# Reading a minibinder's interface with a STAS domain

The starting design is a 71-residue minibinder that rests two helices against its target, a STAS domain-containing protein from Streptomyces.

Starting design: SNEEEERAEGFIQMVRRDYDRLKELAKENPDLAKERAKKIYAIFQRLLEALFDDDEIKKELREAMEEFLNI

Target: MTSHSSHSAAESLPVVCLRGEYDLDNLAALQAQIEAVIAAHGRVVLDASGITFADSTFLGAIIDVHRRTDLRVADPSPMVARLLDLVGINTFLRIYPTVDDALAATTPITGPTS

On the binder's first helix, Arg7, Gln13 and Met14 lie along the target's Leu86 to Phe92 stretch, while Asp18 and Arg21 meet its Phe53 to Ser56 segment. The second helix runs from target Leu24 and Asp25, past Ser56 and Gly60, to Ile89 and Phe92. All structures and binding effects here are computed, and none has been measured.

## 1. Arginine 36 to alanine

Would changing arginine 36 to alanine be a step backward for this binder?

Prediction: Yes, binding worsens greatly. Binder Arg36 rests against target Leu24 and forms a salt bridge with Asp25. Alanine lacks both the reach and the charge, which probably explains the loss, although the mutant cannot be placed reliably on the target. Arg36 stays.

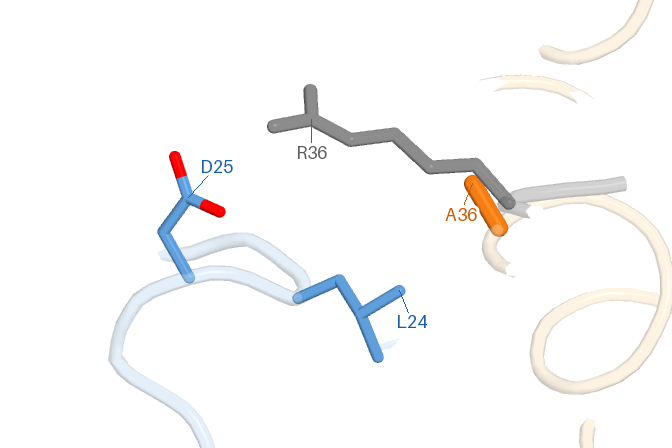
Arginine 36 to alanine, with the old side chain in gray, the new one in orange, and target Leu24 and Asp25 in blue. Dashes in these pictures mark polar contacts in a single prediction; the text follows the consensus of the predictions, so the two can differ.

## 2. Methionine 14 to lysine

Does the methionine 14 to lysine mutant bind less or more avidly than the starting design?

Prediction: Far less avidly. Binder Met14 nestles against target Ser56 and Val87. No dependable arrangement emerges with lysine, but burying a charge on this partly hydrophobic surface is plausibly costly. The replacement is dropped.

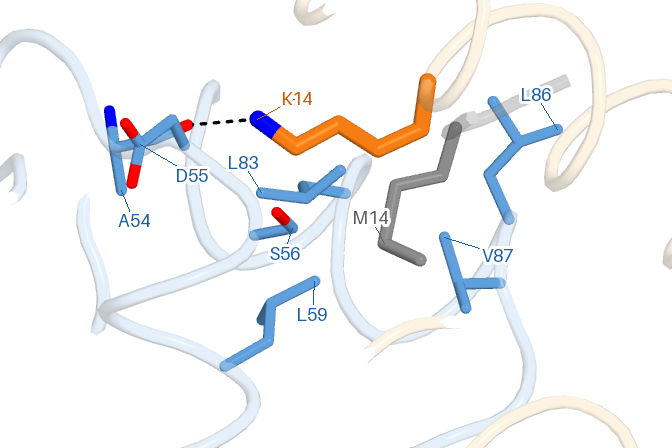
Methionine 14 to lysine, with target residues including Ser56, Leu59, Leu83 and Val87.

## 3. Glycine 10 to tyrosine

In what direction, if any, would changing glycine 10 to tyrosine move binding?

Prediction: Sharply downward. Binder Gly10 only grazes target Leu86 and Val87. Tyrosine settles against Leu86, and binder Met14 and Ile40 gain contacts, but Arg7, Gln13 and Leu47 lose target Gly88, Leu86 and Gly60, respectively. The bulky ring may shift how the binder sits. Gly10 stays.

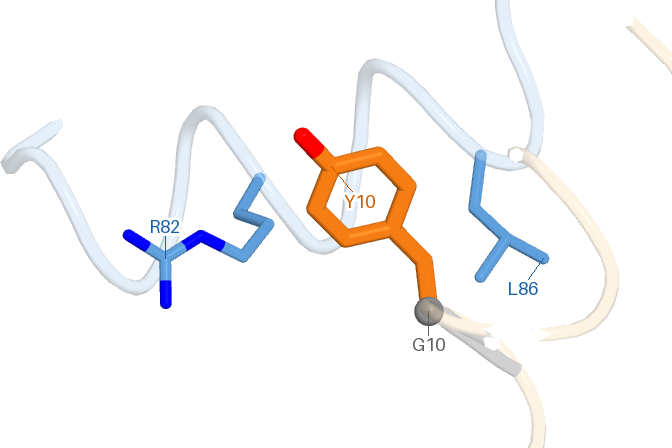
Glycine 10 to tyrosine near target Arg82 and Leu86, with the old binder overlaid on the new pose.

## 4. Arginine 21 to leucine, leucine 47 to methionine

Should arginine 21 to leucine and leucine 47 to methionine go into affinity maturation together?

Prediction: No; they seem to undermine binding severely. Binder Arg21 lies against target Phe53 and pairs with Asp55, whereas leucine loses the salt bridge and scarcely reaches Phe53. Binder Met47 preserves the contacts with target Leu59, Gly60 and Ile63. That points toward position 21, though neither replacement is tested alone. Both are dropped.

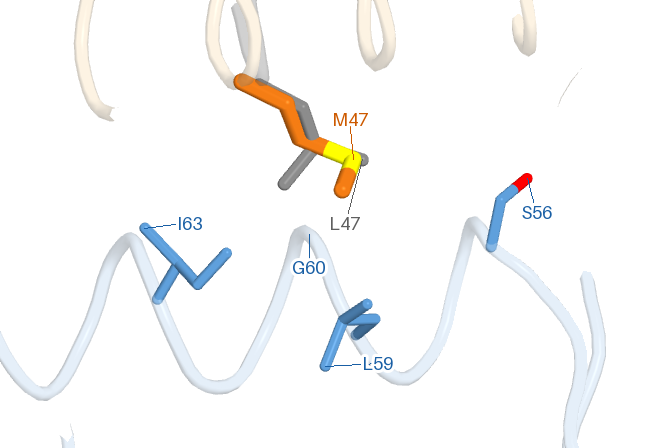
Leucine 47 to methionine, with target Ser56, Leu59, Gly60 and Ile63.

## 5. Glutamine 13 to glutamate, leucine 47 to isoleucine

Would glutamine 13 to glutamate with leucine 47 to isoleucine set the binder back?

Prediction: No, it is more like standing still. Binder Glu13 has less contact with target Leu86 than glutamine does, while Ile47 still covers target Leu59, Gly60 and Ile63. Binder Arg7 trades target Gly88 for a hydrogen bond to the Val87 backbone. Small gains and losses may cancel, and the starting design remains the best design so far.

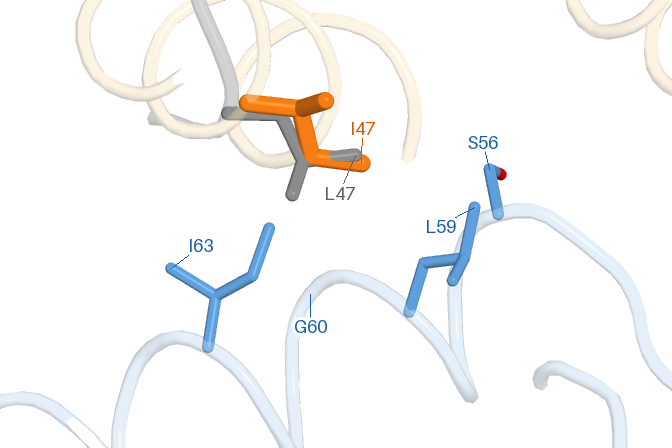
Leucine 47 to isoleucine, with target Ser56, Leu59, Gly60 and Ile63.

## 6. Isoleucine 40 to lysine

Does the isoleucine 40 to lysine mutant bind less or more avidly than the best design so far?

Prediction: More avidly. Binder Ile40 only brushes target Ser56 and Thr57. Lysine hydrogen-bonds to both, forms a salt bridge with target Asp55 and lies against Leu24. Its flexible carbon chain and charged tip appear to suit a spot where a hydrophobic side chain adjoins acidic and polar groups. Lys40 is carried forward.

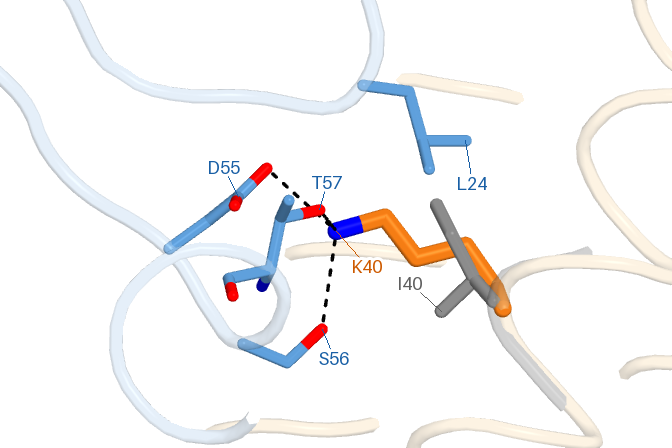
Isoleucine 40 to lysine, with target Leu24, Asp55, Ser56 and Thr57.

## 7. Phenylalanine 11 to isoleucine, arginine 21 to lysine

Which way, if any, would phenylalanine 11 to isoleucine plus arginine 21 to lysine move binding?

Prediction: Neither way; it stays about level. Binder Ile11 meets target Val87 more fully than phenylalanine does, while Lys21 gives up most of arginine's contact with target Phe53. The effects may offset each other, and neither replacement is kept.

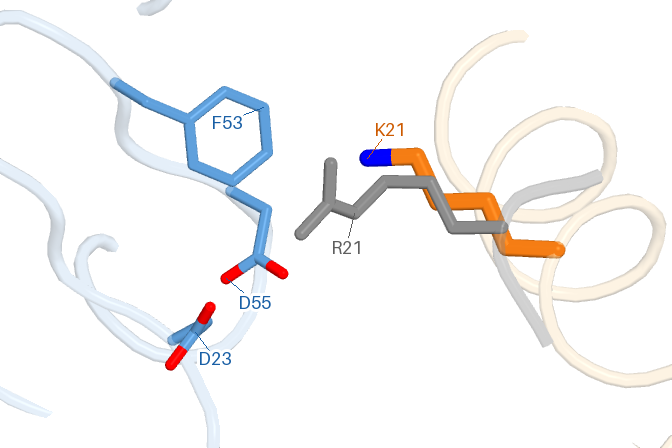
Arginine 21 to lysine, with target Asp23, Phe53 and Asp55.

## 8. Arginine 46 to serine

Should arginine 46 to serine go into affinity maturation?

Prediction: It is optional; binding seems unaffected. Binder Arg46 forms a salt bridge with target Asp64, whereas serine merely skims target Arg67. The bridge apparently adds little, perhaps because water competes for its charges. The design keeps Arg46.

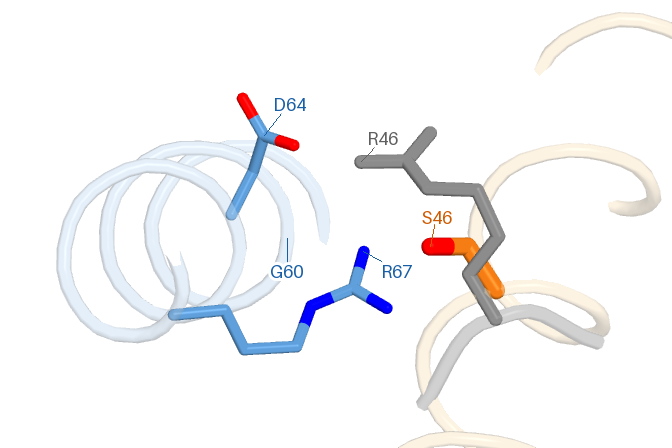
Arginine 46 to serine, with target Gly60, Asp64 and Arg67.

## 9. Lysine 40 to tryptophan

Would changing lysine 40 to tryptophan be a step backward?

Prediction: Yes, a large one. Lysine's salt bridge to target Asp55 and hydrogen bonds to Ser56 and Thr57 disappear, and the ring makes only glancing contact. Binder Ile43 also loses target Ser56. Bulk seems a poor substitute for polar pairing here, so Lys40 stays.

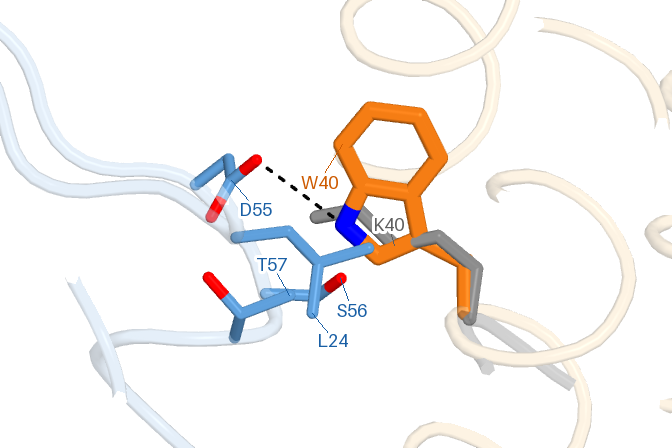
Lysine 40 to tryptophan, with target Leu24, Asp55, Ser56 and Thr57.

## 10. Methionine 14 to histidine, leucine 47 to serine

With methionine 14 to histidine and leucine 47 to serine, does the mutant bind less or more avidly?

Prediction: Much less avidly. Binder Met14 contacts target Ser56 and Val87, and binder Leu47 covers target Leu59 and Gly60. Making both more polar probably disrupts the hydrophobic middle of the interface, but the mutant's placement is uncertain and the two effects cannot be separated. Both replacements are dropped.

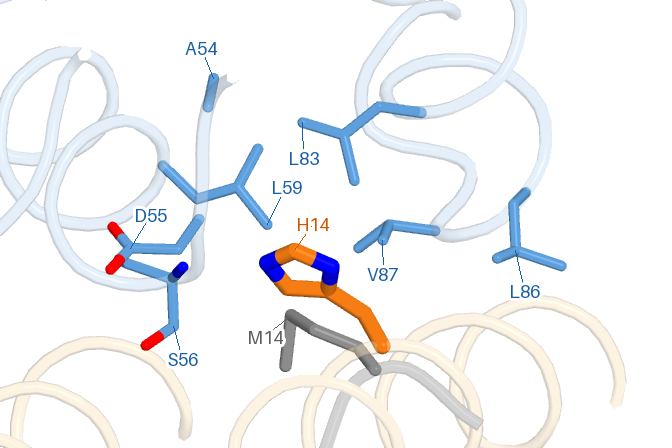
Methionine 14 to histidine, with target residues including Ser56, Leu59, Leu83 and Val87.

## 11. Arginine 46 to asparagine

In what direction, if any, would arginine 46 to asparagine move binding?

Prediction: It essentially stays put. The salt bridge to target Asp64 gives way to faint contacts with Gly60, Ile63, Asp64 and Arg67. As with serine, binder Arg7 picks up target Phe92. The bridge again looks dispensable, but with nothing gained, Arg46 remains.

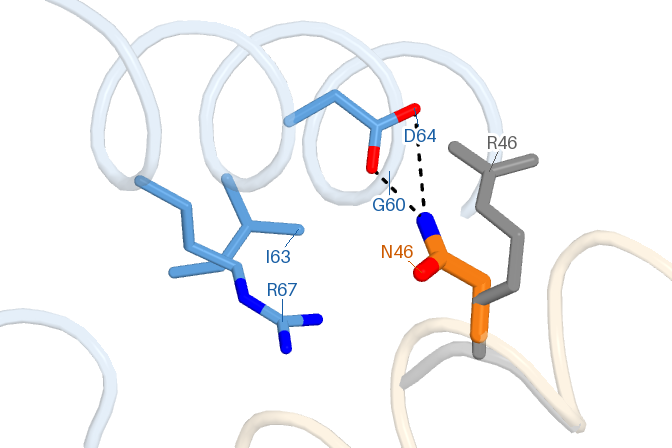
Arginine 46 to asparagine, with target Gly60, Ile63, Asp64 and Arg67.

## 12. Leucine 51 to histidine

Does leucine 51 to histidine belong in affinity maturation?

Prediction: No; it seems to weaken binding greatly. Binder Leu51 sits against target Ile89 and Phe92, while histidine meets Ile63 instead. Binder Met14 loses target Val87, and binder Leu47 loses target Leu59 and Gly60. A polar ring on this oily patch may unsettle neighboring packing too. Leu51 stays.

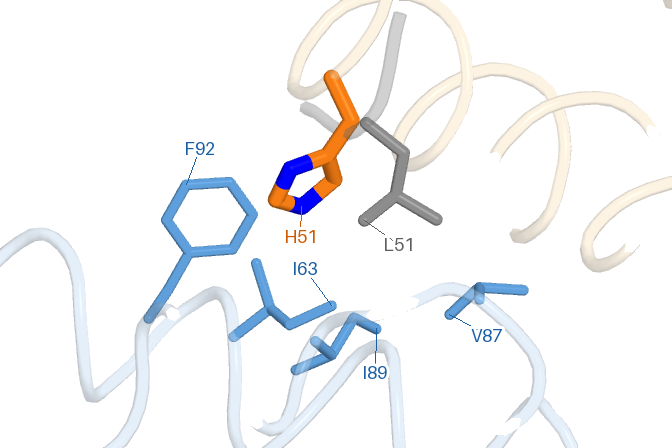
Leucine 51 to histidine, with target Ile63, Val87, Ile89 and Phe92.

## 13. Lysine 40 to serine, isoleucine 43 to valine

Would lysine 40 to serine with isoleucine 43 to valine set the binder back?

Prediction: Yes, binding worsens greatly. Binder Ser40 loses target Leu24 and Asp55 and hardly reaches Ser56 and Thr57. Binder Val43 retains isoleucine's contacts with target Ser56 and Thr57. Losing lysine's bonds is the likelier cause, though the smaller valine may contribute. Neither replacement is kept.

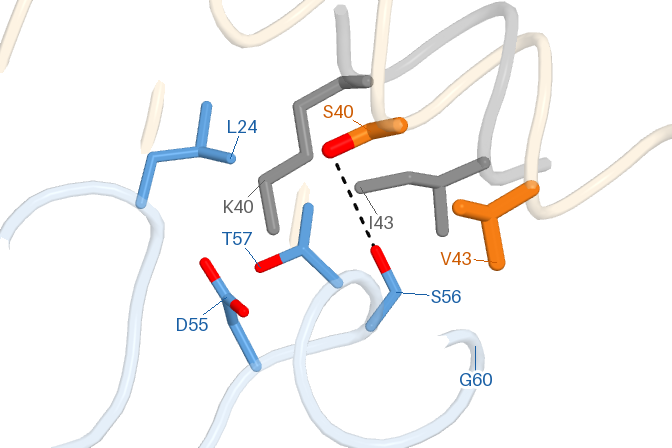
Lysine 40 to serine and isoleucine 43 to valine, with target Leu24, Asp55, Ser56, Thr57 and Gly60.

## 14. Leucine 51 to methionine

Does the leucine 51 to methionine mutant bind less or more avidly than the best design so far?

Prediction: About equally avidly. Methionine keeps target Phe92 and exchanges Ile89 for Val87, while binder Arg21 gains a salt bridge with target Asp55. The patch seems to accept another flexible hydrophobic side chain of similar size. Leu51 is retained.

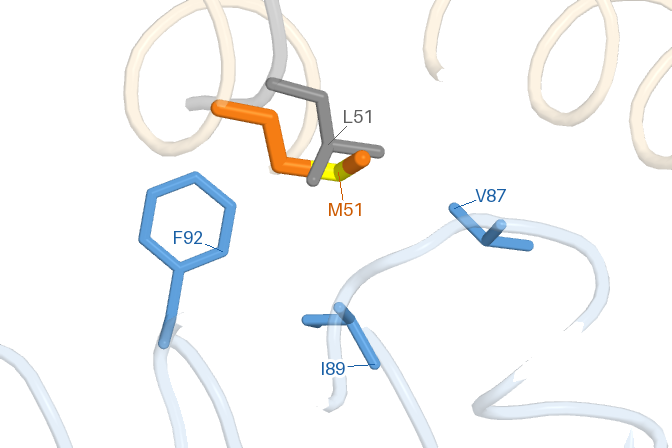
Leucine 51 to methionine, with target Val87, Ile89 and Phe92.

## 15. Arginine 7 to phenylalanine, methionine 14 to leucine

Which way, if any, would arginine 7 to phenylalanine plus methionine 14 to leucine move binding?

Prediction: Upward. In the best design so far, binder Arg7 only skims target Val87 and Gly88; phenylalanine lies against both and against Thr91. Binder Leu14 keeps target Ser56 but gives up Val87, and binder Arg17 gains a hydrogen bond to the backbone of target Ala54. The ring may cover this largely nonpolar edge better, but neither replacement can be credited alone. Both are carried forward.

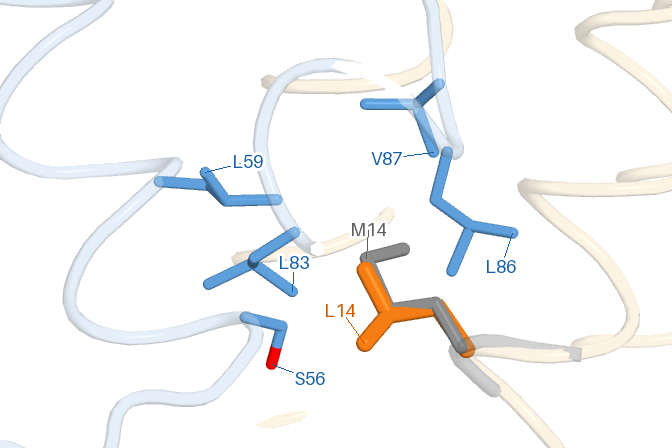
Methionine 14 to leucine, with target Ser56, Leu59, Leu83, Leu86 and Val87.

## 16. Leucine 47 to isoleucine

Should leucine 47 to isoleucine, on its own, go into affinity maturation?

Prediction: It is optional; binding seems little changed. Isoleucine keeps target Gly60 and Ile63 and swaps Leu59 for Ser56, while binder Leu14 gains target Leu83. As in mutant 5, a hydrophobic side chain of the same size appears to serve. Leu47 remains.

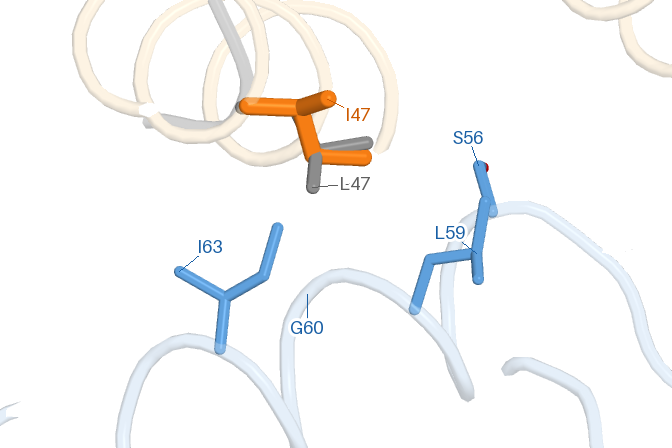
Leucine 47 to isoleucine, with target Ser56, Leu59, Gly60 and Ile63.

## 17. Isoleucine 43 to valine, leucine 51 to phenylalanine

Would isoleucine 43 to valine with leucine 51 to phenylalanine be a step backward?

Prediction: Yes, binding falls steeply. Binder Val43 keeps target Ser56 but loses Thr57. Binder Phe51 keeps target Ile89 and Phe92 while trading Val87 for Ile63, and binder Phe7 loses target Thr91. Lost packing at position 43, crowding at 51, or both could be responsible. The pair is dropped.

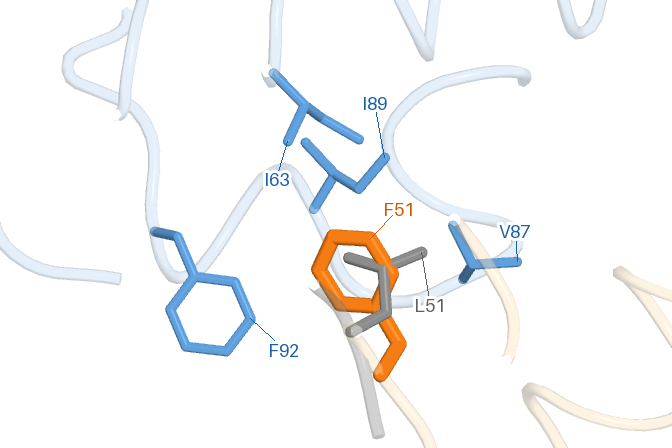
Leucine 51 to phenylalanine, with target Ile63, Val87, Ile89 and Phe92.

## What this target wants from a binder

The best design overall is mutant 15, which combines arginine 7 to phenylalanine, methionine 14 to leucine and isoleucine 40 to lysine. It is predicted to bind far better than the starting design, with a confidently modelled interface.

Final design: SNEEEEFAEGFIQLVRRDYDRLKELAKENPDLAKERAKKKYAIFQRLLEALFDDDEIKKELREAMEEFLNI

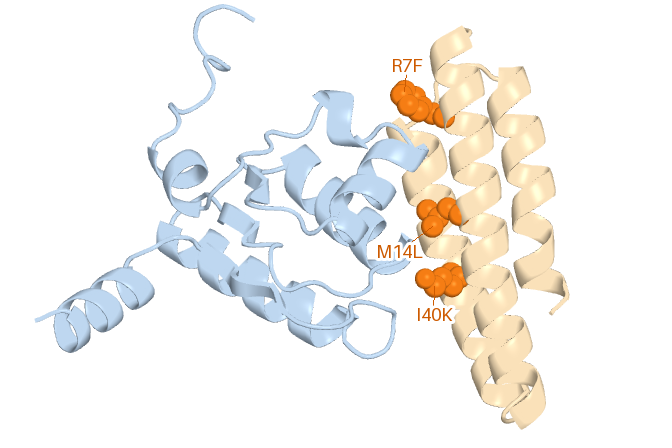
The final complex, with the target in pale blue, the binder in pale orange and side chains that differ from the start as orange spheres.

Around target Asp25 and Asp55, the predictions favor long, positively charged side chains. Binder Arg36 and Lys40 each pair with an aspartate while resting on target Leu24, and Lys40 also hydrogen-bonds to target Ser56 and Thr57. Binder Asp18, Lys39 and Phe44 contact this region too, but their importance is untested.

Along the target's hydrophobic surface, the predictions favor medium-sized nonpolar side chains on the binder: leucine or isoleucine at 47, leucine or methionine at 51, and leucine at 14 together with an aromatic phenylalanine at 7. Position 46 is forgiving despite its salt bridge.

They argue against tyrosine at binder position 10, lysine at 14, histidine at 51, and removing the charge at 36 or 40. Leucine at 21, valine at 43, histidine at 14, serine or methionine at 47 and phenylalanine at 51 also warrant caution, although each appears only alongside another replacement.